# Fitting a minibinder to an MqsR family toxin

The binder covers a patch of the target where exposed leucines and acidic side chains on a helix lie beside a tyrosine-bearing strand and loop. The target is a Pseudomonas MqsR family toxin from a type II toxin-antitoxin system, and the binder is a helical protein of 77 residues.

Target: MRSKKAAKTNVKYTPSYDLSELQKLVAKDPDNSFTGTALKTIAEAGLSFDAAVELVSLIEPINFYKSMPCDDDSGWYQDVYTVPYYDTVMYIKFTNYPHGKVVISFKER

Starting binder: QELTEEEQEELAEDKAAVNSEAGPGSPQFRKFRRRLLRTIKKIKDPEARAKYLRLARKASTVRRVPFLRHFARRYAQ

In silico complex, binder last:
Amino acid sequence: MRSKKAAKTNVKYTPSYDLSELQKLVAKDPDNSFTGTALKTIAEAGLSFDAAVELVSLIEPINFYKSMPCDDDSGWYQDVYTVPYYDTVMYIKFTNYPHGKVVISFKER
Amino acid sequence: QELTEEEQEELAEDKAAVNSEAGPGSPQFRKFRRRLLRTIKKIKDPEARAKYLRLARKASTVRRVPFLRHFARRYAQ
Repeated sequence: MRSKKAAKTNVKYTPSYDLSELQKLVAKDPDNSFTGTALKTIAEAGLSFDAAVELVSLIEPINFYKSMPCDDDSGWYQDVYTVPYYDTVMYIKFTNYPHGKVVISFKER
Repeated sequence: QELTEEEQEELAEDKAAVNSEAGPGSPQFRKFRRRLLRTIKKIKDPEARAKYLRLARKASTVRRVPFLRHFARRYAQ
């Protein structure tokens, strides 16, 4: 059946959130801005927490990849950025969910 | 993957340095900043080159410089 909720299947190629505002939120309260999954993948990539916070501050609009609905019926979008990381690419996902953890994925590909 | 052994060694050194808080006066900072500037010189797109030059001037710790170099390599040939 093709009757999907538009938010869940409706990939956008423009950001849902202002990157500079997300970066300000992370800089203001970094300890409360990352999910457990993001923290785990940061450690697996060999980054200190402070280095990960620095990497977030360096993301640029040109790194934007796509925006897609979260898979939880919330109606919120997540913005995906691809950031070079030595011989790999880091996929960093943001949302602006009310719980305050704006960095929800920090996966190395 | 078209990295030479020398380039692989430089990337490994960059990765080891991303956790460093060494500042502008340190030999480590000067080393990594020189590498960044060399990479930026290879950028043909004048807008990208000017952007990365501005970012390189603003970098205050070693930690940021290896990240900038990896971003800049996307535009360098």

Nothing here was measured: every structure and every effect on binding is a model's prediction. Each mutant is made from, and compared with, the working design, meaning the best binder so far.

## P66V and F67L

Problem: In the binder's fourth helix, P66 grazes target Y86, and F67 rests on target L55 and L58. What happens with valine and leucine there?

Solution: The modelled interface improves greatly, and both edits enter the working design. V66 still only grazes target Y86, while L67 meets target A51. Removing proline may steady the helix, and leucine may fit better, but this mutant cannot separate the two.

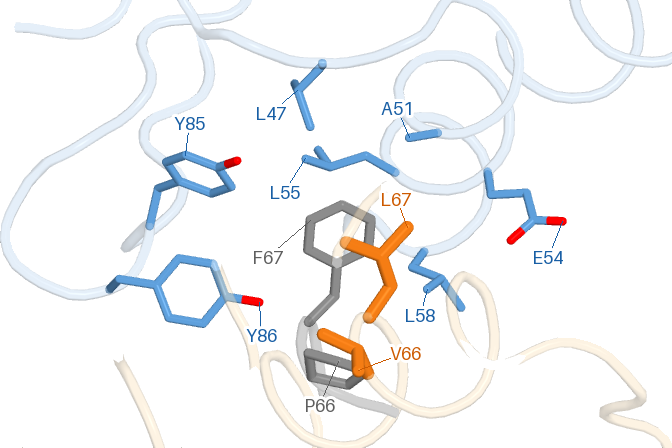
P66V and F67L near target A51, L55, L58 and Y86, with old side chains gray, new ones orange and target residues blue. Dashes in these pictures mark polar contacts in a single prediction; a bond that most other predictions lack is treated as absent in the text.

## V18M

Problem: Binder loop residue V18 touches target L47. How does the longer methionine fare?

Solution: Computed binding goes down sharply. M18 also reaches target Y86, but binder K15 loses its salt bridge to target D87. The extra length may displace neighbors.

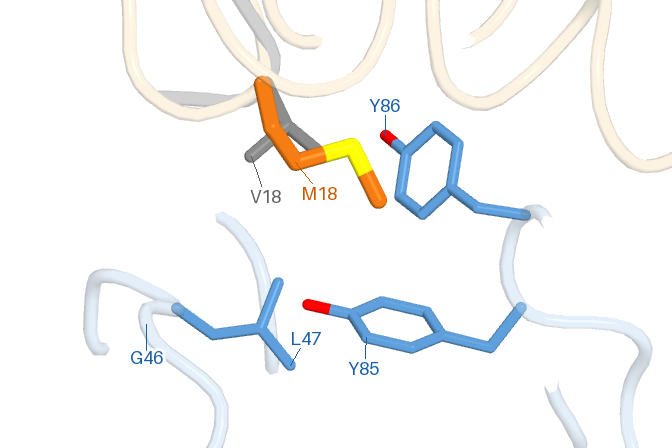
V18M beside target L47 and Y86.

## R63I

Problem: R63, in the binder's fourth helix, lies against target D50, A51 and E54, forming a salt bridge with E54. What does isoleucine do?

Solution: The modelled interface deteriorates badly, and the binder can no longer be placed reliably. A short, branched hydrocarbon may cover this acidic surface poorly.

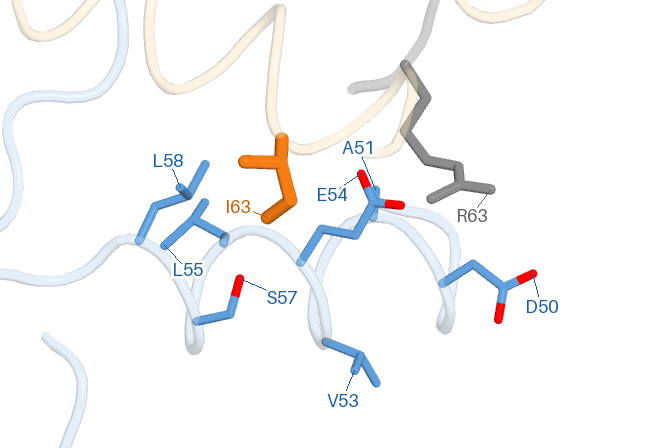
R63I laid onto the earlier pose, near target D50, A51 and E54.

## R63Y

Problem: What if the same arginine, paired with target E54, becomes tyrosine?

Solution: Computed binding goes up, and Y63 is carried forward. The ring covers the same three target residues, while binder R64 takes up a salt bridge to target E54. Reach and broad contact seem to matter more at 63 than charge.

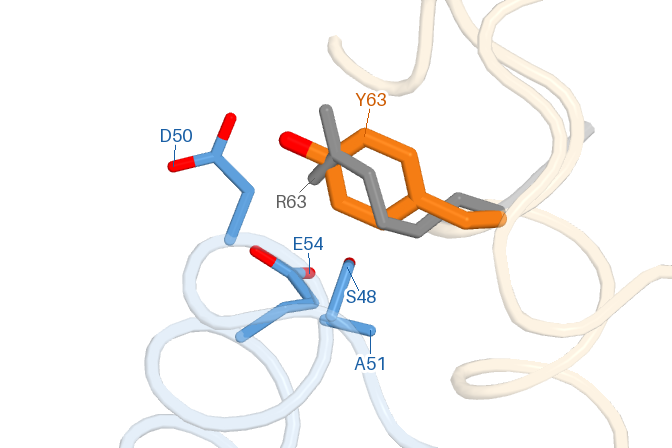
R63Y against target D50, A51 and E54.

## H70N

Problem: H70, also in the fourth helix, touches target P84, Y85 and Y86 and hydrogen-bonds to the P84 backbone. How does asparagine compare?

Solution: The modelled interface improves, so the working design takes N70. It hydrogen-bonds to the backbone of both target P84 and Y86, and binder L67 and F71 gain contacts with target L55 and I59, respectively. A smaller residue may let the helix settle closer.

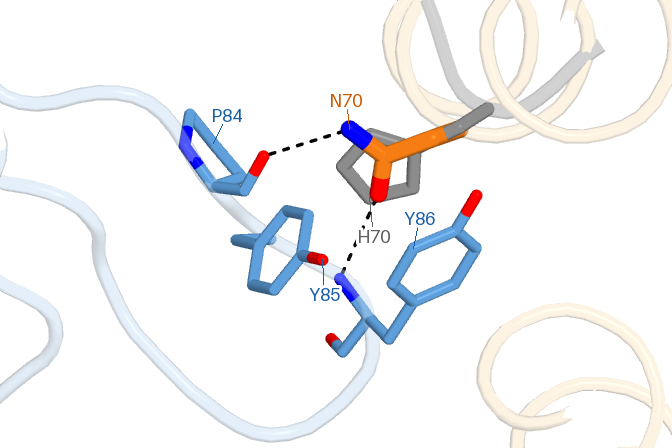
H70N beside target P84, Y85 and Y86.

## K51Y and L68W

Problem: K51, in the binder's third helix, forms a salt bridge with target E60, and binder L68 rests on target L58. What follows from making both aromatic?

Solution: Computed binding goes down a long way. W68 keeps target L58 and hydrogen-bonds to target E54, but Y51 only brushes L58. Target E60 loses its bonds to binder positions 51 and 52, which binder R74, its new partner, may not make up for. Neither edit can be blamed alone.

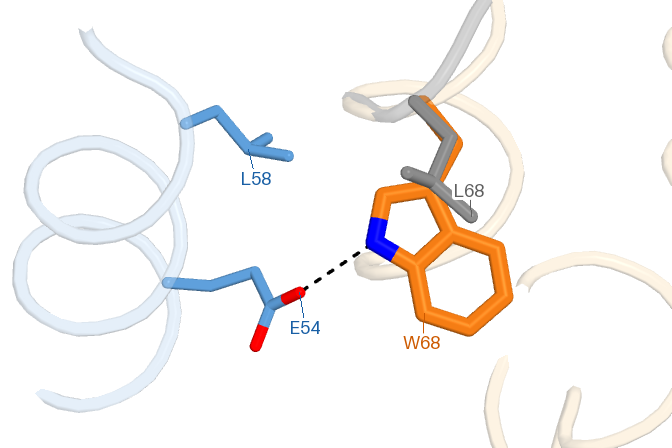
L68W near target E54 and L58.

## K15L

Problem: K15, in the binder's first helix, lies along target Y85 and Y86 and forms salt bridges with target D87 and E108. What is the effect of leucine?

Solution: The modelled interface deteriorates severely, leaving the binder's position uncertain. Leucine offers hydrocarbon for the rings but no charge for the acids, a likely cause.

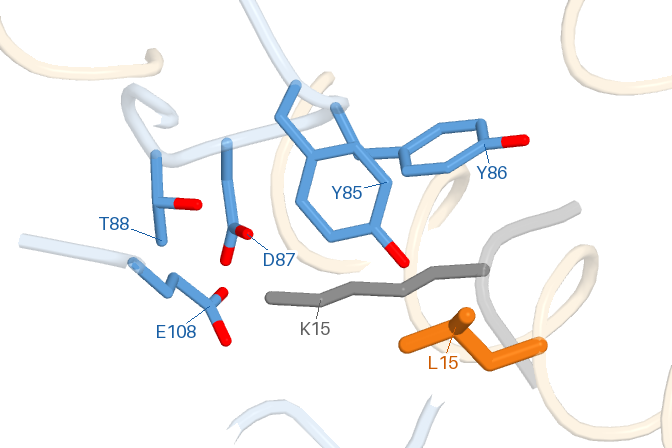
K15L laid onto the earlier pose, near target Y85, Y86, D87 and E108.

## V66I and L68K

Problem: Binder V66 now makes a backbone hydrogen bond to target Y86, and binder L68 touches target L58. What about isoleucine and lysine?

Solution: Down goes computed binding, steeply, with no dependable arrangement of the two chains. A charge against target L58 could be costly, but either edit might be responsible.

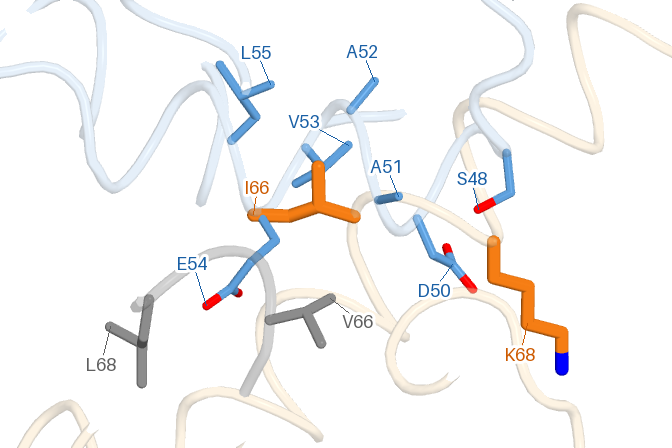
V66I and L68K laid onto the earlier pose, with target D50, A51, E54 and L55 drawn.

## L67Y

Problem: Binder L67 sits against target A51, E54 and L55. What does tyrosine bring?

Solution: The modelled interface deteriorates greatly, although Y67 keeps those contacts and adds target L47 and Y86. The ring may be too bulky for this mostly nonpolar site.

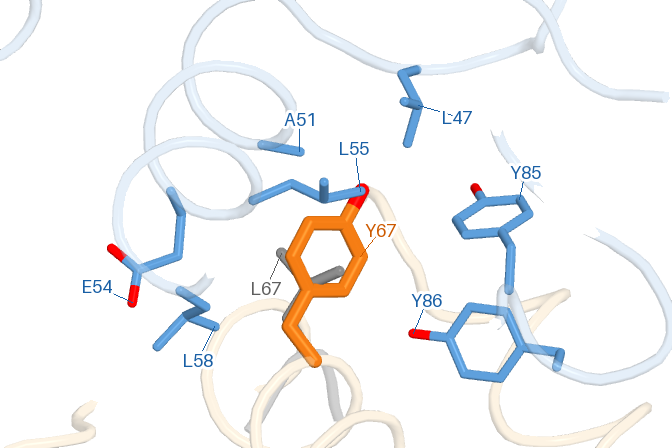
L67Y among target L47, A51, E54, L55 and Y86.

## V66I

Problem: Binder V66 hydrogen-bonds through its backbone to target Y86. What does one extra carbon do by itself?

Solution: Computed binding goes down sharply. I66 loses that bond, and binder K15 parts from target Y85 and D87. Slightly more bulk seems to shift the fit, and this edit alone could account for the earlier result with L68K.

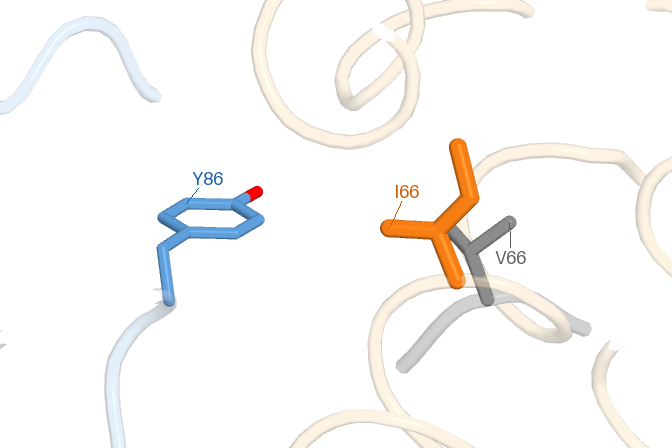
V66I beside target Y86.

## L67F

Problem: What if binder L67, against target A51, E54 and L55, returns to the starting phenylalanine?

Solution: The modelled interface deteriorates. F67 trades target E54 for L47 and L58, and binder K15 again loses target Y85 and D87. This suggests that leucine contributed to the first mutant's gain.

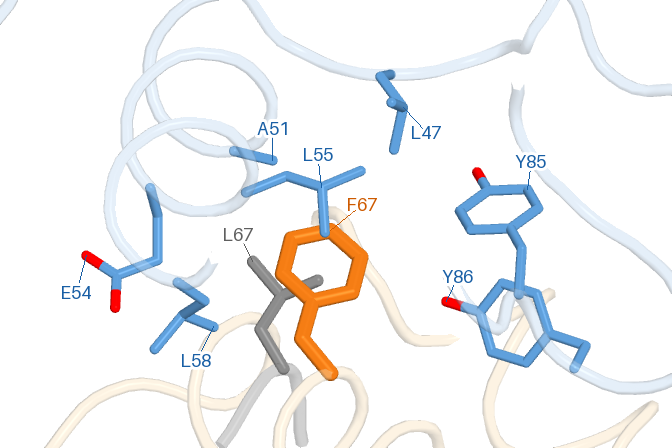
L67F among target L47, A51, L55 and L58.

## N70R

Problem: Binder N70 bonds to the backbone of target P84 and Y86. How does arginine fare?

Solution: Computed binding goes down heavily, and the model finds no trustworthy placement. So long a side chain probably lacks room against the target backbone.

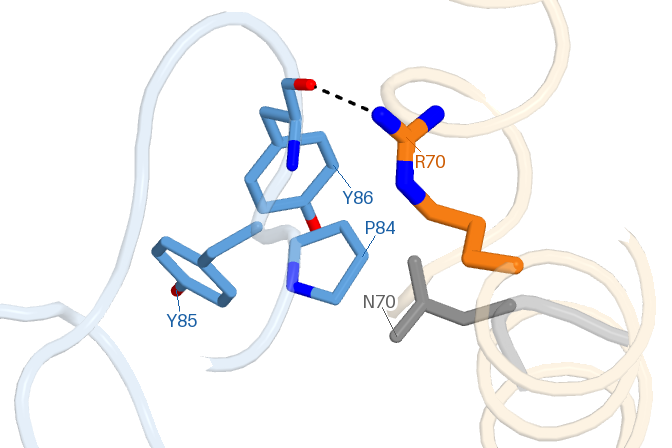
N70R near target P84, Y85 and Y86.

## R64N and L67F

Problem: Binder R64 forms a salt bridge with target E54, and binder L67 touches target A51, E54 and L55. What happens with asparagine and phenylalanine?

Solution: The modelled interface deteriorates. F67 keeps all three contacts, and N64 touches target E54 without a salt bridge. Since L67F alone is also a setback, the cost of R64N is unclear.

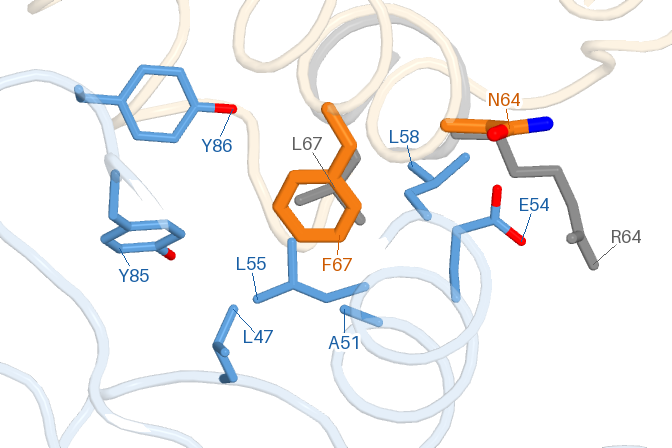
R64N and L67F, with target A51, E54 and L55 drawn.

## K15V

Problem: Binder K15 spans target Y85, Y86, D87 and E108. What does valine do there?

Solution: Computed binding goes down. V15 keeps only target Y86. As with leucine, the missing charge probably matters, though the contacts do not explain why valine costs less.

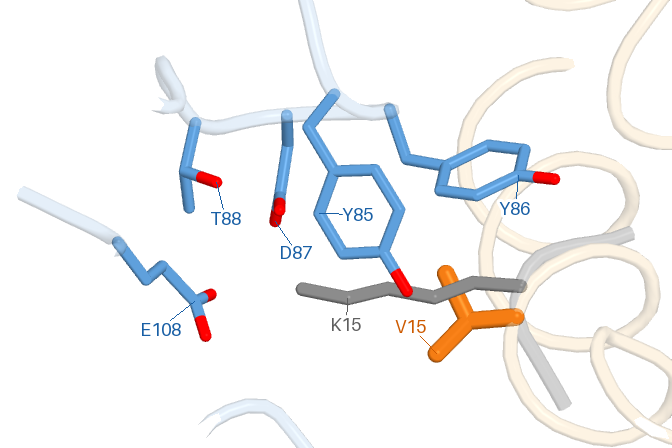
K15V near target Y85, Y86, D87 and E108.

## L67W

Problem: How does tryptophan compare with binder L67 against target A51, E54 and L55?

Solution: The modelled interface deteriorates markedly, even though W67 reaches target L47 and Y85 and hydrogen-bonds to the target A51 backbone. Every aromatic tried here trails leucine, which points to crowding.

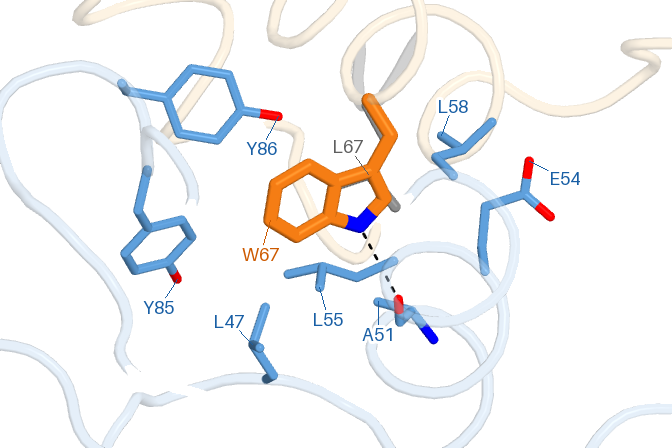
L67W among target L47, A51, E54, L55 and Y85.

## N70V

Problem: Binder N70 touches target Y86 and bonds to the target backbone at P84 and Y86. What changes with valine?

Solution: Computed binding stays about level, and the working design keeps N70. V70 touches target Y86 without either hydrogen bond, so compactness appears to count for more than polarity.

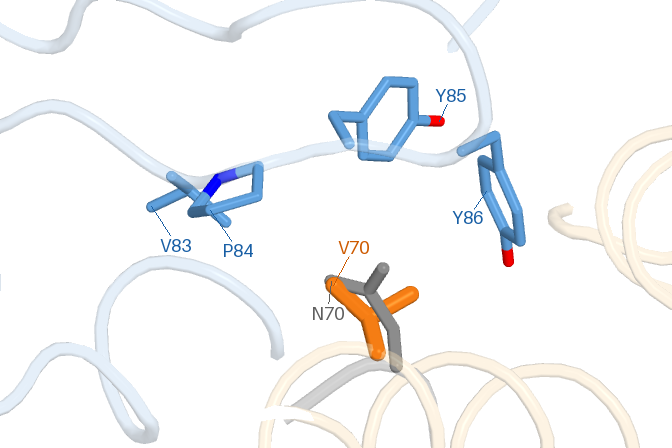
N70V beside target P84 and Y86.

## L67Q and R74L

Problem: Binder L67 meets target A51, E54 and L55, while R74, farther along the helix, touches target I62. What do glutamine and leucine do?

Solution: Computed binding goes down greatly. Q67 hydrogen-bonds to the backbone of target A51 and L55, L74 moves to target P84, and binder V66 loses its bond to target Y86. Burying an amide may be costly, but the edits' shares are unknown.

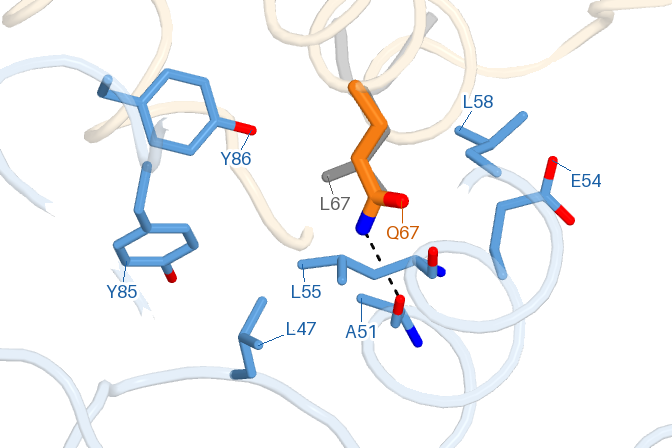
L67Q near target A51, E54 and L55.

## What this target wants

The best design carries R63Y, P66V, F67L and H70N, and its confidently modelled interface improves greatly on the start.

Final binder: QELTEEEQEELAEDKAAVNSEAGPGSPQFRKFRRRLLRTIKKIKDPEARAKYLRLARKASTVYRVVLLRNFARRYAQ

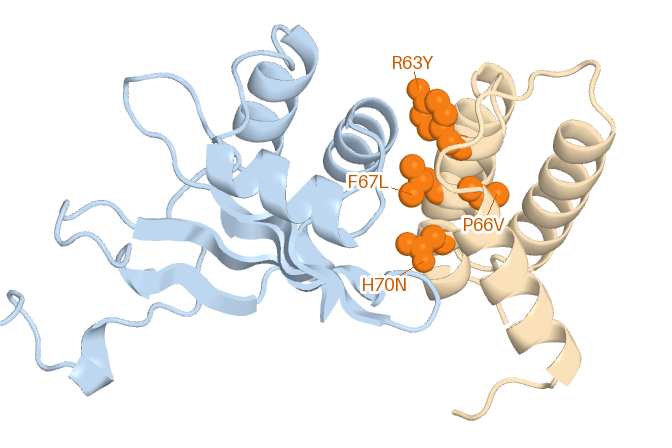
The final complex, with the target pale blue, the binder pale orange and changed side chains as orange spheres.

The predictions favor a closely fitted fourth helix. It needs tyrosine at 63 over target D50, A51 and E54, leucine at 67 against target A51 and L55, and compact residues beside target Y86: valine at 66, and asparagine or valine at 70. Binder L68 and F71 cover target L58, though neither was varied alone.

Around that core, the predictions favor valine at 18 and lysine at 15, facing target D87 and E108. Binder K51 and R64 also pair with target acids, but their individual worth is untested.

Avoid aromatics at 67, isoleucine at 63 or 66, methionine at 18, arginine at 70 and aliphatic replacements for K15. On this surface, a larger side chain often touches more of the target while computed binding goes down.